Sequence changes in a minibinder designed against a Slackia DUF5343 domain-containing protein

Target, a DUF5343 domain-containing protein from Slackia: MNSSCNFFLSEKIALAACRAINKNPEVPLEKENLVKLQHGNISKENAQKNINTLKKLGILDETGLPTDLGRNWANEITRKDATAIIVQTSFPSGTIQASSLPSNDFVAWIAKNANTTKSVAEKSVTTFRILMRICEPETPKKESCRHRSPQKKSTFSEMSDQCVMRVPITANEEQIRTIAKTALELNIPVEFF

Starting binder: GYESADLSNGYRVTIYYRKDDPSKIVAIMISKKKGYLVRYSDLSPEIREELRAALRRLLKKLQ

Predicted structure:
């Protein structure tokens, strides 16, 4: 029951946290930082709830210091890969697939699979949708920005000199352990995605 | 959940696992100071050896 899916995060605060972490990656992020960044437009209580969620998601450690996961989540270039890790560690298995259900059914699915209440599940669904939304670069409006805006993917290709170890949704634990064990025993480099 | 080990030159390896089942590993991340991801293929042989030793320790600990 460790992952009760009890999360409370707003998109505005998530983006502010990303900016704060990018600016000062070795400095703890605290509610006062969020209140200042929002020019007082968030209460200290709500700021604390957002900080607590960032800790539960593994973005911040227990002292509020950004983790390696949190730094990669804050970085626009690596955010998608970090988000995949966050979702796979903190939400029930199958959440991404279940997210295509109508909202009420998705909430019920989360409540059942995280063994939690409907009210908590509603907030966690909101948090999940925010995490998924901000990790994708905005698709240029179908607005006829007449050119092929998918160049964002080539930007991700350009950062291929940074190692991104991520587990494909279809990989299972045994496959991961076998690959890591074999690479270690045979001294063979491994790349994950 | 996660477990980490520090390596030389500011490198770190982290194993991420499911909070509801610590036996299920979902990712292994290699990072350098300030948390930026690093490719395994770009590591020196010395850092690769440290990484392998650290992974053995972390995987055993998660058993």
């Amino acid at each position: 029951m460790n992952s009760s899916c009890n999360f409370f995060l707003s998109e505005k605060i998530a983006l502010a946290a990303c900016r704060a972490i990018n600016k000062n990656p070795e400095v703890p992020l605290e509610k006062e930082n969020l209140v200042k960044l929002q020019h007082g437009n968030i209460s200290k209580e709500n700021a604390q709830k957002n900080i607590n969620t960032l800790k539960k998601l593994g973005i911040l450690d227990e002292t509020g210091l950004p983790t390696d996961l949190g730094r990669n989540w804050a970085n626009e270039i690596t955010r998608k890969d970090a988000t995949a890790i966050i979702v796979q560690t903190s939400f029930p298995s199958g959440t991404i697939q279940a997210s295509s259900l109508p909202s009420n059914d998705f909430v019920a699915w989360i409540a059942k699979n995280a063994n939690t209440t409907k009210s908590v599940a509603e907030k966690s669904v909101t948090t999940f949708r925010i995490l998924m939304r901000i990790c994708e670069p905005e698709t240029p409006k179908k607005e006829s920005c007449r050119h092929r805006s998918p160049q964002k993917k080539s930007t991700f290709s350009e950062m291929s000199d940074q190692c991104v170890m991520r587990v494909p949704i279809t990989a299972n634990e045994e496959q991961i352990r076998t690959i890591a064990k074999t690479a270690l025993e045979l001294n063979i480099p491994v790349e994950f995605f | 959940g996660y477990e980490s080990a520090d390596l030389s030159n500011g490198y770190r390896v982290t194993i991420y696992y499911r909070k509801d089942d610590p036996s299920k590993i979902v990712a292994i991340m290699i990072s350098k100071k300030k948390g930026y991801l690093v490719r395994y293929s770009d590591l020196s042989p010395e850092i690769r050896e440290e990484l392998r030793a650290a992974l053995r320790r972390l995987l055993k600990k998660l058993q």

All structures were predicted, and binding outcomes were computed from their interfaces rather than measured.

Round 1. The change p.Lys24Val, in binder strand 3, left predicted affinity about level. The pose shifted, but neither lysine nor valine held a steady target contact, which may explain why removing the charge mattered little. The starting design remained the running best.

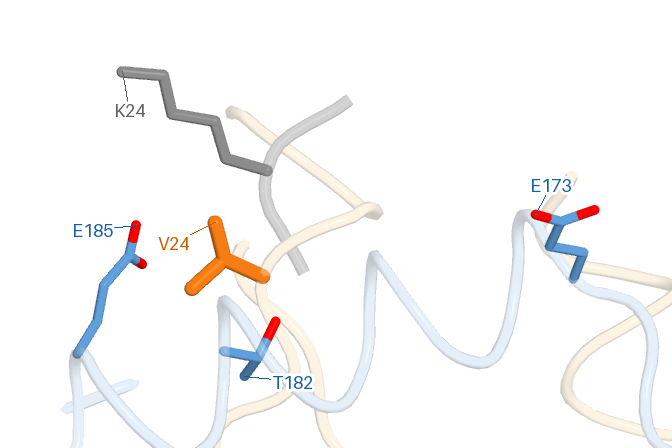
Change p.Lys24Val, with the old side chain gray, the new one orange, and target Glu173, Thr182 and Glu185 blue. Throughout, dashed lines are the polar contacts of just the one model drawn; some don't hold up in repeat predictions, and the text doesn't count them.

Round 2. Combining p.Ala27Glu, p.Ser41Gly and p.Arg56Met lowered predicted affinity, and the set was dropped. Binder Ala27, in strand 3, had rested against target Ile85, while loop Ser41 and helix Arg56 only grazed target Glu191 and Leu184, respectively. The variant could not be placed reliably. A carboxylate beside hydrophobic Ile85 was a plausible cause, though not tested alone.

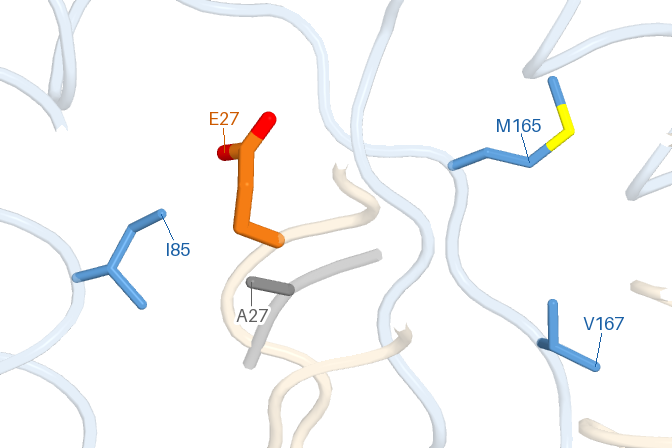
Change p.Ala27Glu with target Ile85, Met165 and Val167.

Round 3. The strand 2 pair p.Arg12Met and p.Tyr16Phe came out behind in the prediction and was discarded. Binder Arg12 had formed a salt bridge with target Asp68, despite the nearby positive charge of target Arg71, and binder Tyr16 had lain against target Leu69 and Ile85. No dependable pose emerged; losing either the charge or the hydroxyl could have contributed.

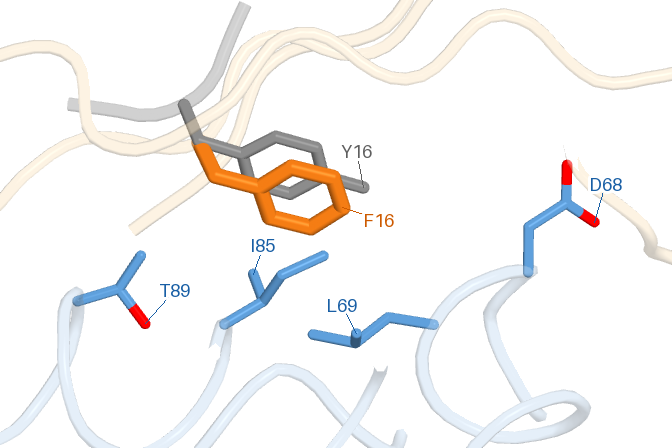
Change p.Tyr16Phe with target Asp68, Leu69, Ile85 and Thr89.

Round 4. With p.Thr14Trp, p.Ala27Gly and p.Gly35Ser, predicted affinity fell, so none was kept. Binder Thr14, in strand 2, had brushed target Asp68, Ala27 had met target Ile85, and the loop backbone at Gly35 had hydrogen-bonded to target Asn72. The new placement was uncertain, leaving added bulk, a lost methyl group and reduced loop freedom all as possible causes.

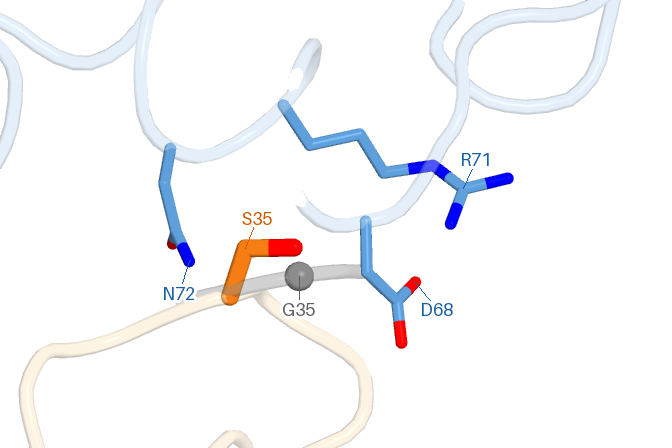
Change p.Gly35Ser with target Asp68, Arg71 and Asn72.

Round 5. The loop change p.Ser41Lys made little difference to predicted affinity and was not adopted. Serine had skimmed target Glu191, whereas lysine found no lasting partner. Binder Lys24, Lys34 and Arg56 gained contacts with target Glu173, Glu26 and Leu184, respectively, while binder Ile28 left target Met165.

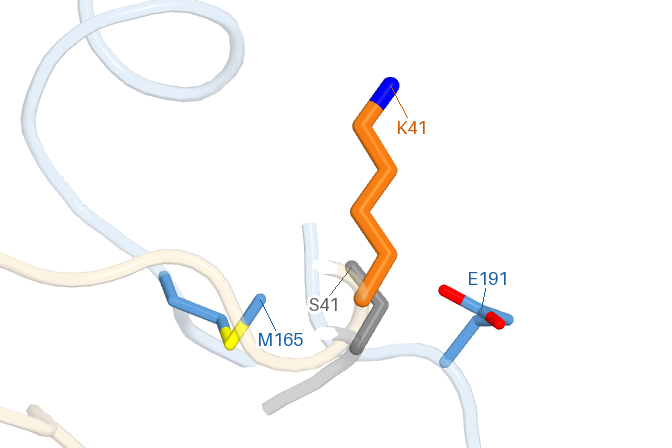
Change p.Ser41Lys with target Met165 and Glu191.

Round 6. In the same loop, p.Arg39Asn roughly tied with the running best in the prediction and was set aside. Arginine had leaned on target Asp161 and Cys163; the shorter asparagine made no steady contact, suggesting that those interactions were dispensable. As the pose moved, binder Arg18 reached target Pro92 and binder Leu37 lost target Thr78.

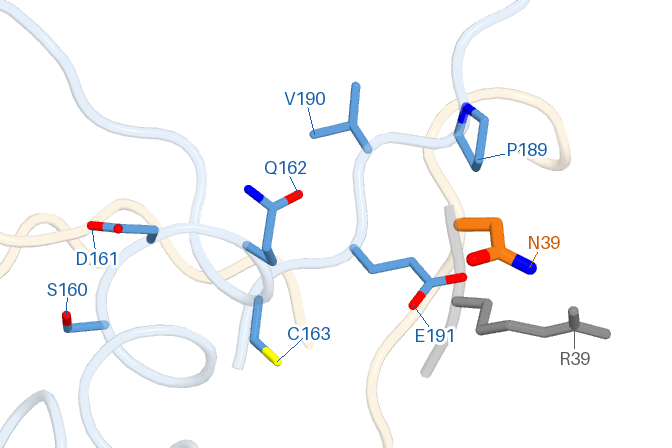
Change p.Arg39Asn with target Asp161, Gln162 and Cys163.

Round 7. Together, p.Ser41Lys and p.Leu55Thr came out ahead in the prediction and became the running best. Helix residue Leu55 had packed against target Leu184, yet neither new side chain engaged the target steadily. The binder shifted, its Lys34 backbone gaining a hydrogen bond to target Arg71 and its Ile28 losing target Met165. Since p.Ser41Lys alone had been neutral, the gain probably required threonine, perhaps acting through this repositioning.

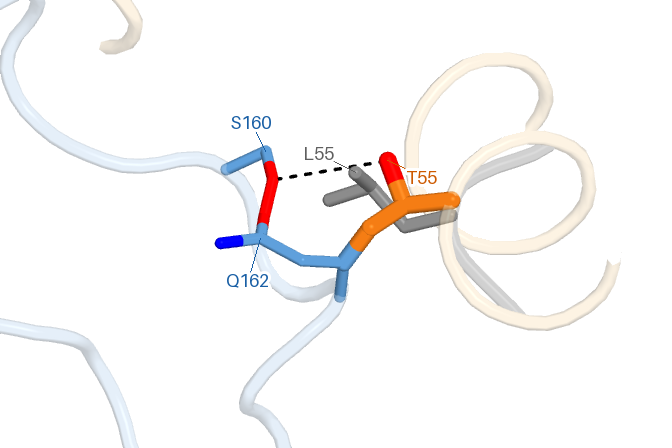
Change p.Leu55Thr with target Ser160 and Gln162, the old binder overlaid on the new pose.

Round 8. The changes p.Met29Leu, p.Lys41Asn and p.Arg56Asp reduced predicted affinity and were rejected. In strand 3, binder position 29 exchanged target Asp68 for Ile85. At two previously unengaged binder positions, Asn41 grazed target Gln162 and Asp56 formed a salt bridge with target Arg177. However, the pose shifted and the binder's Lys34 and Leu37 lost backbone hydrogen bonds to target Arg71 and Asn72, possibly outweighing those gains.

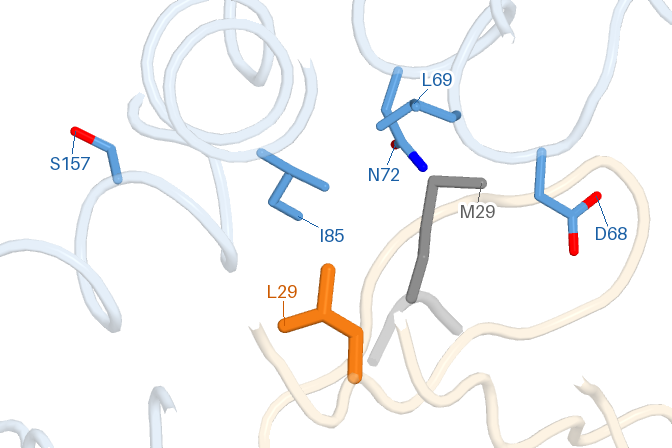
Change p.Met29Leu with target Asp68, Leu69, Asn72 and Ile85.

Round 9. On its own, p.Tyr36Pro came out behind in the prediction and was not retained. The loop tyrosine had lain against target Arg71, while proline only brushed target Asn72 and Thr78. In the altered pose, binder Ser31 and Lys34 lost hydrogen bonds to target Asp68 and Arg71, and binder Arg18 left target Ser93. Proline's constrained backbone may have suited this version of the binder poorly.

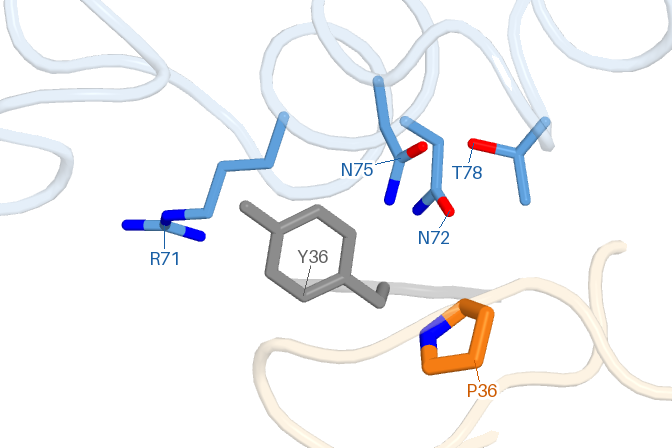
Change p.Tyr36Pro with target Arg71, Asn72, Asn75 and Thr78.

Round 10. After p.Arg52Phe in the binder helix, predicted affinity rose, giving a new running best. Arginine had by then no steady partner, whereas phenylalanine settled against target Arg177 and Ala180 in a shifted pose. The ring plausibly suited the alanine methyl group and the aliphatic stretch of the target arginine.

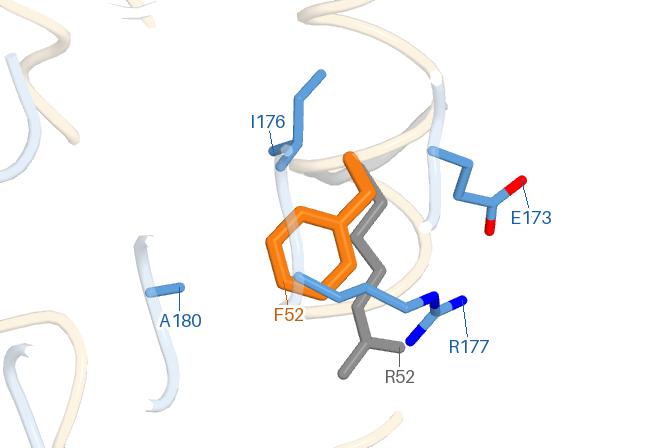
Change p.Arg52Phe with target Ile176, Arg177 and Ala180, the old binder overlaid on the new pose.

Round 11. Pairing p.Val26Gly with p.Glu49Asp sent predicted affinity sharply down, and both were dropped. Binder Val26, in strand 3, had contacted target Gln88 and Thr89, and helix residue Glu49 had formed a salt bridge with target Arg177. No trustworthy pose was obtained. Glycine may have removed packing and loosened the strand, and the shorter aspartate may have lacked reach.

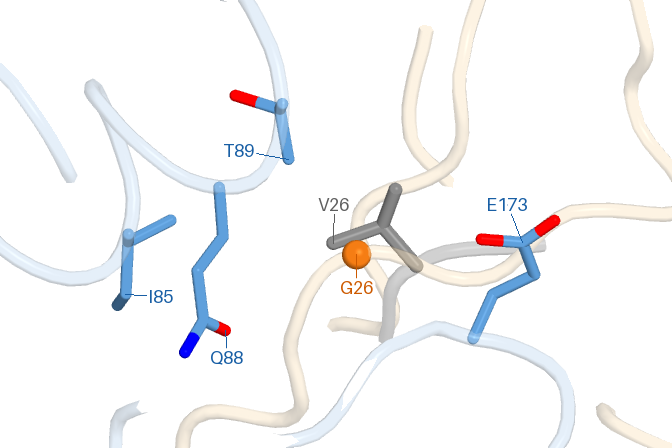
Change p.Val26Gly with target Ile85, Gln88 and Thr89.

Round 12. A variant carrying p.Tyr36Pro, p.Phe52Arg and p.Thr55Leu finished far behind in the prediction and was discarded. Binder position 36 gave up target Arg71 and Asn75, and position 52 gave up target Arg177 and Ala180, both for glancing contacts. The shifted binder gained packing from Leu55 to target Leu184 and from Lys34 to target Glu26. Reversing two accepted changes while adding a previously unfavorable proline probably outweighed this.

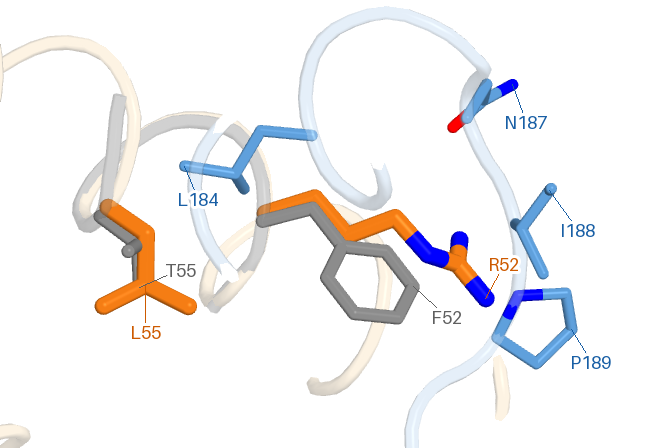
Changes p.Phe52Arg and p.Thr55Leu with target Leu184, Asn187, Ile188 and Pro189, the old binder overlaid on the new pose.

Round 13. The loop change p.Leu37Phe raised predicted affinity and was carried forward. Phenylalanine preserved the backbone hydrogen bond to target Asn72 and the packing against Asn72 and Thr78, while extending to target Asp81, Ala82 and Ile85. The larger ring appeared to cover this helical surface more fully. With the accompanying shift, binder Val26 and Met29 also met target Ile85.

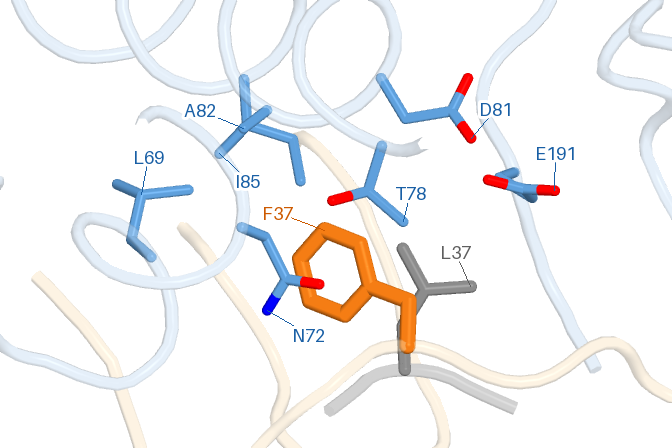
Change p.Leu37Phe with target Asn72, Thr78, Asp81, Ala82 and Ile85.

Round 14. With p.Arg18Leu, the design came out behind in the prediction, so arginine stayed. This binder loop residue had hydrogen-bonded to the backbone of target Gln88 and Phe91 and rested on Ser93. Leucine, in a shifted pose, contacted only target Thr89. Its side chain's inability to donate hydrogen bonds was the likely cost.

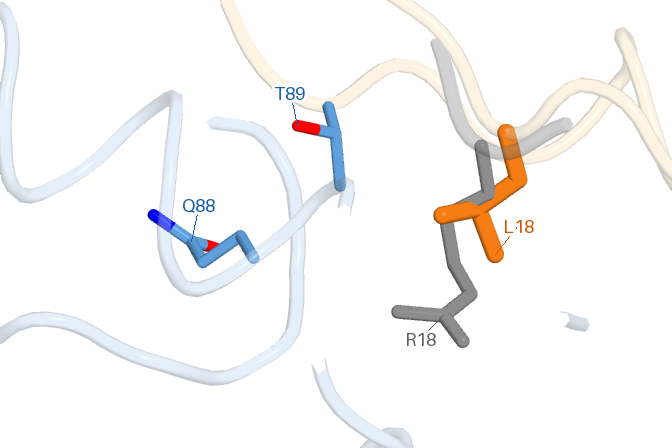
Change p.Arg18Leu with target Gln88 and Thr89, the old binder overlaid on the new pose.

Round 15. When p.Tyr16Trp and p.Phe37His were combined, predicted affinity fell steeply, and the running best stood. Both original rings had contacted target Ile85, with binder Tyr16 also meeting target Leu69. The variant had no reliable binding arrangement. Tryptophan may have crowded this hydrophobic patch, or histidine may have been too polar for it; the effects were not separated.

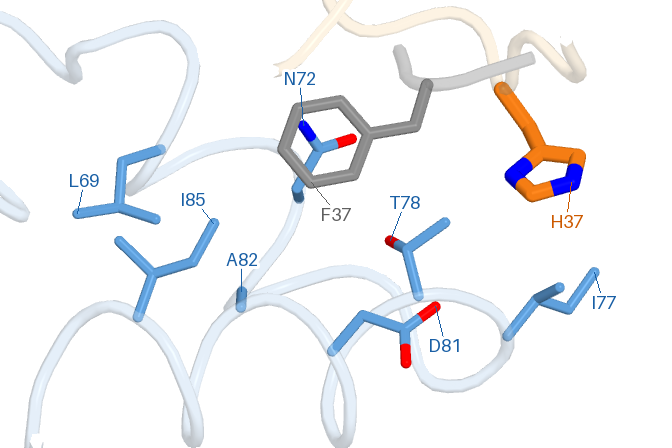
Change p.Phe37His with target Asn72, Thr78, Asp81, Ala82 and Ile85.

Round 16. In strand 3, p.Ile28Leu left predicted affinity essentially unchanged and was not taken up. Isoleucine had touched target Phe192, whereas leucine had no consistent partner after the pose moved. That hydrophobic contact therefore seemed to contribute little.

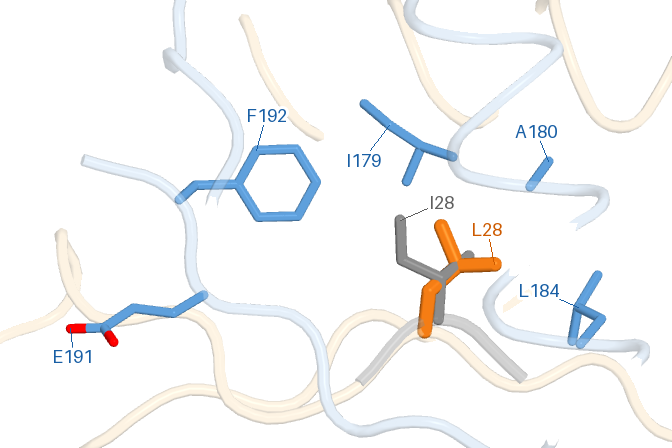
Change p.Ile28Leu with target Ala180, Leu184 and Phe192.

Round 17. The set p.Tyr36Pro, p.Phe52Lys and p.Arg56Tyr came out ahead in the prediction and was kept. In the running best, helix residues Phe52 and Arg56 had lacked steady contacts; now Lys52 lay along target Arg177, and Tyr56 against target Glu173 and Ile176. The pose shifted, bringing binder Lys24 onto target Glu191 and binder Ile25 onto target Val190, with a hydrogen bond between the latter pair's backbones. Pro36 traded target Arg71 for light contact with Asn72 and Thr78, binder Lys34 and Gly35 lost their backbone hydrogen bonds, and binder Ile28 left target Phe192. The helix and strand gains presumably outweighed these losses, but no single change could be credited.

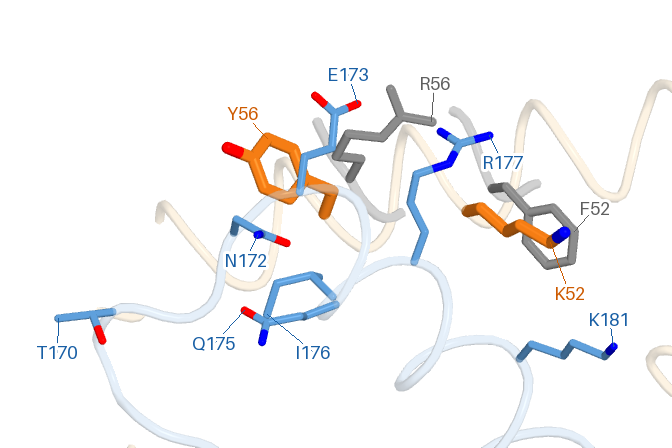
Changes p.Arg56Tyr and p.Phe52Lys with target Glu173, Ile176 and Arg177.

The round 17 design was the best overall, far ahead of the start in predicted affinity and with a confidently modelled interface. It carried p.Tyr36Pro, p.Leu37Phe, p.Ser41Lys, p.Arg52Lys, p.Leu55Thr and p.Arg56Tyr.

Final binder: GYESADLSNGYRVTIYYRKDDPSKIVAIMISKKKGPFVRYKDLSPEIREELKAATYRLLKKLQ

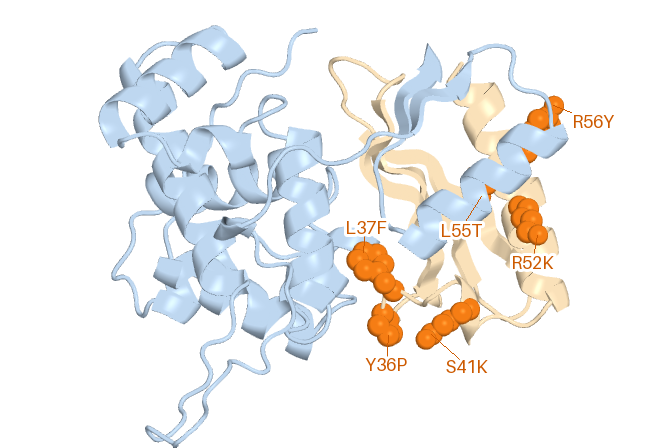
The final complex, with the target pale blue, the binder pale orange and side chains differing from the start as orange spheres.

Overall, the predictions favored hydrophobic cover around target Ile85, supplied by binder Tyr16, Val26, Ala27, Met29 and Phe37. They also favored a hydrogen-bonding arginine at binder position 18. Single changes supported Phe37 and Arg18 directly, whereas the salt bridges from binder Arg12 and Glu49 to target Asp68 and Arg177 were probed only in combinations. Along the target helix spanning Glu173 to Glu185, the preferred design placed Tyr40, Leu51, a long side chain at 52, the smaller Thr55 and aromatic Tyr56, while its Ser23 and Ile25 backbones paired with target Phe192 and Val190.

The predictions disfavored leucine at binder position 18 and combinations that put glycine at 26 or 27, glutamate at 27, methionine at 12, or tryptophan at 16 with histidine at 37. Proline at 36 depended on context: it was unfavorable alone and was accepted only in a design that also held Phe37, Lys52 and Tyr56.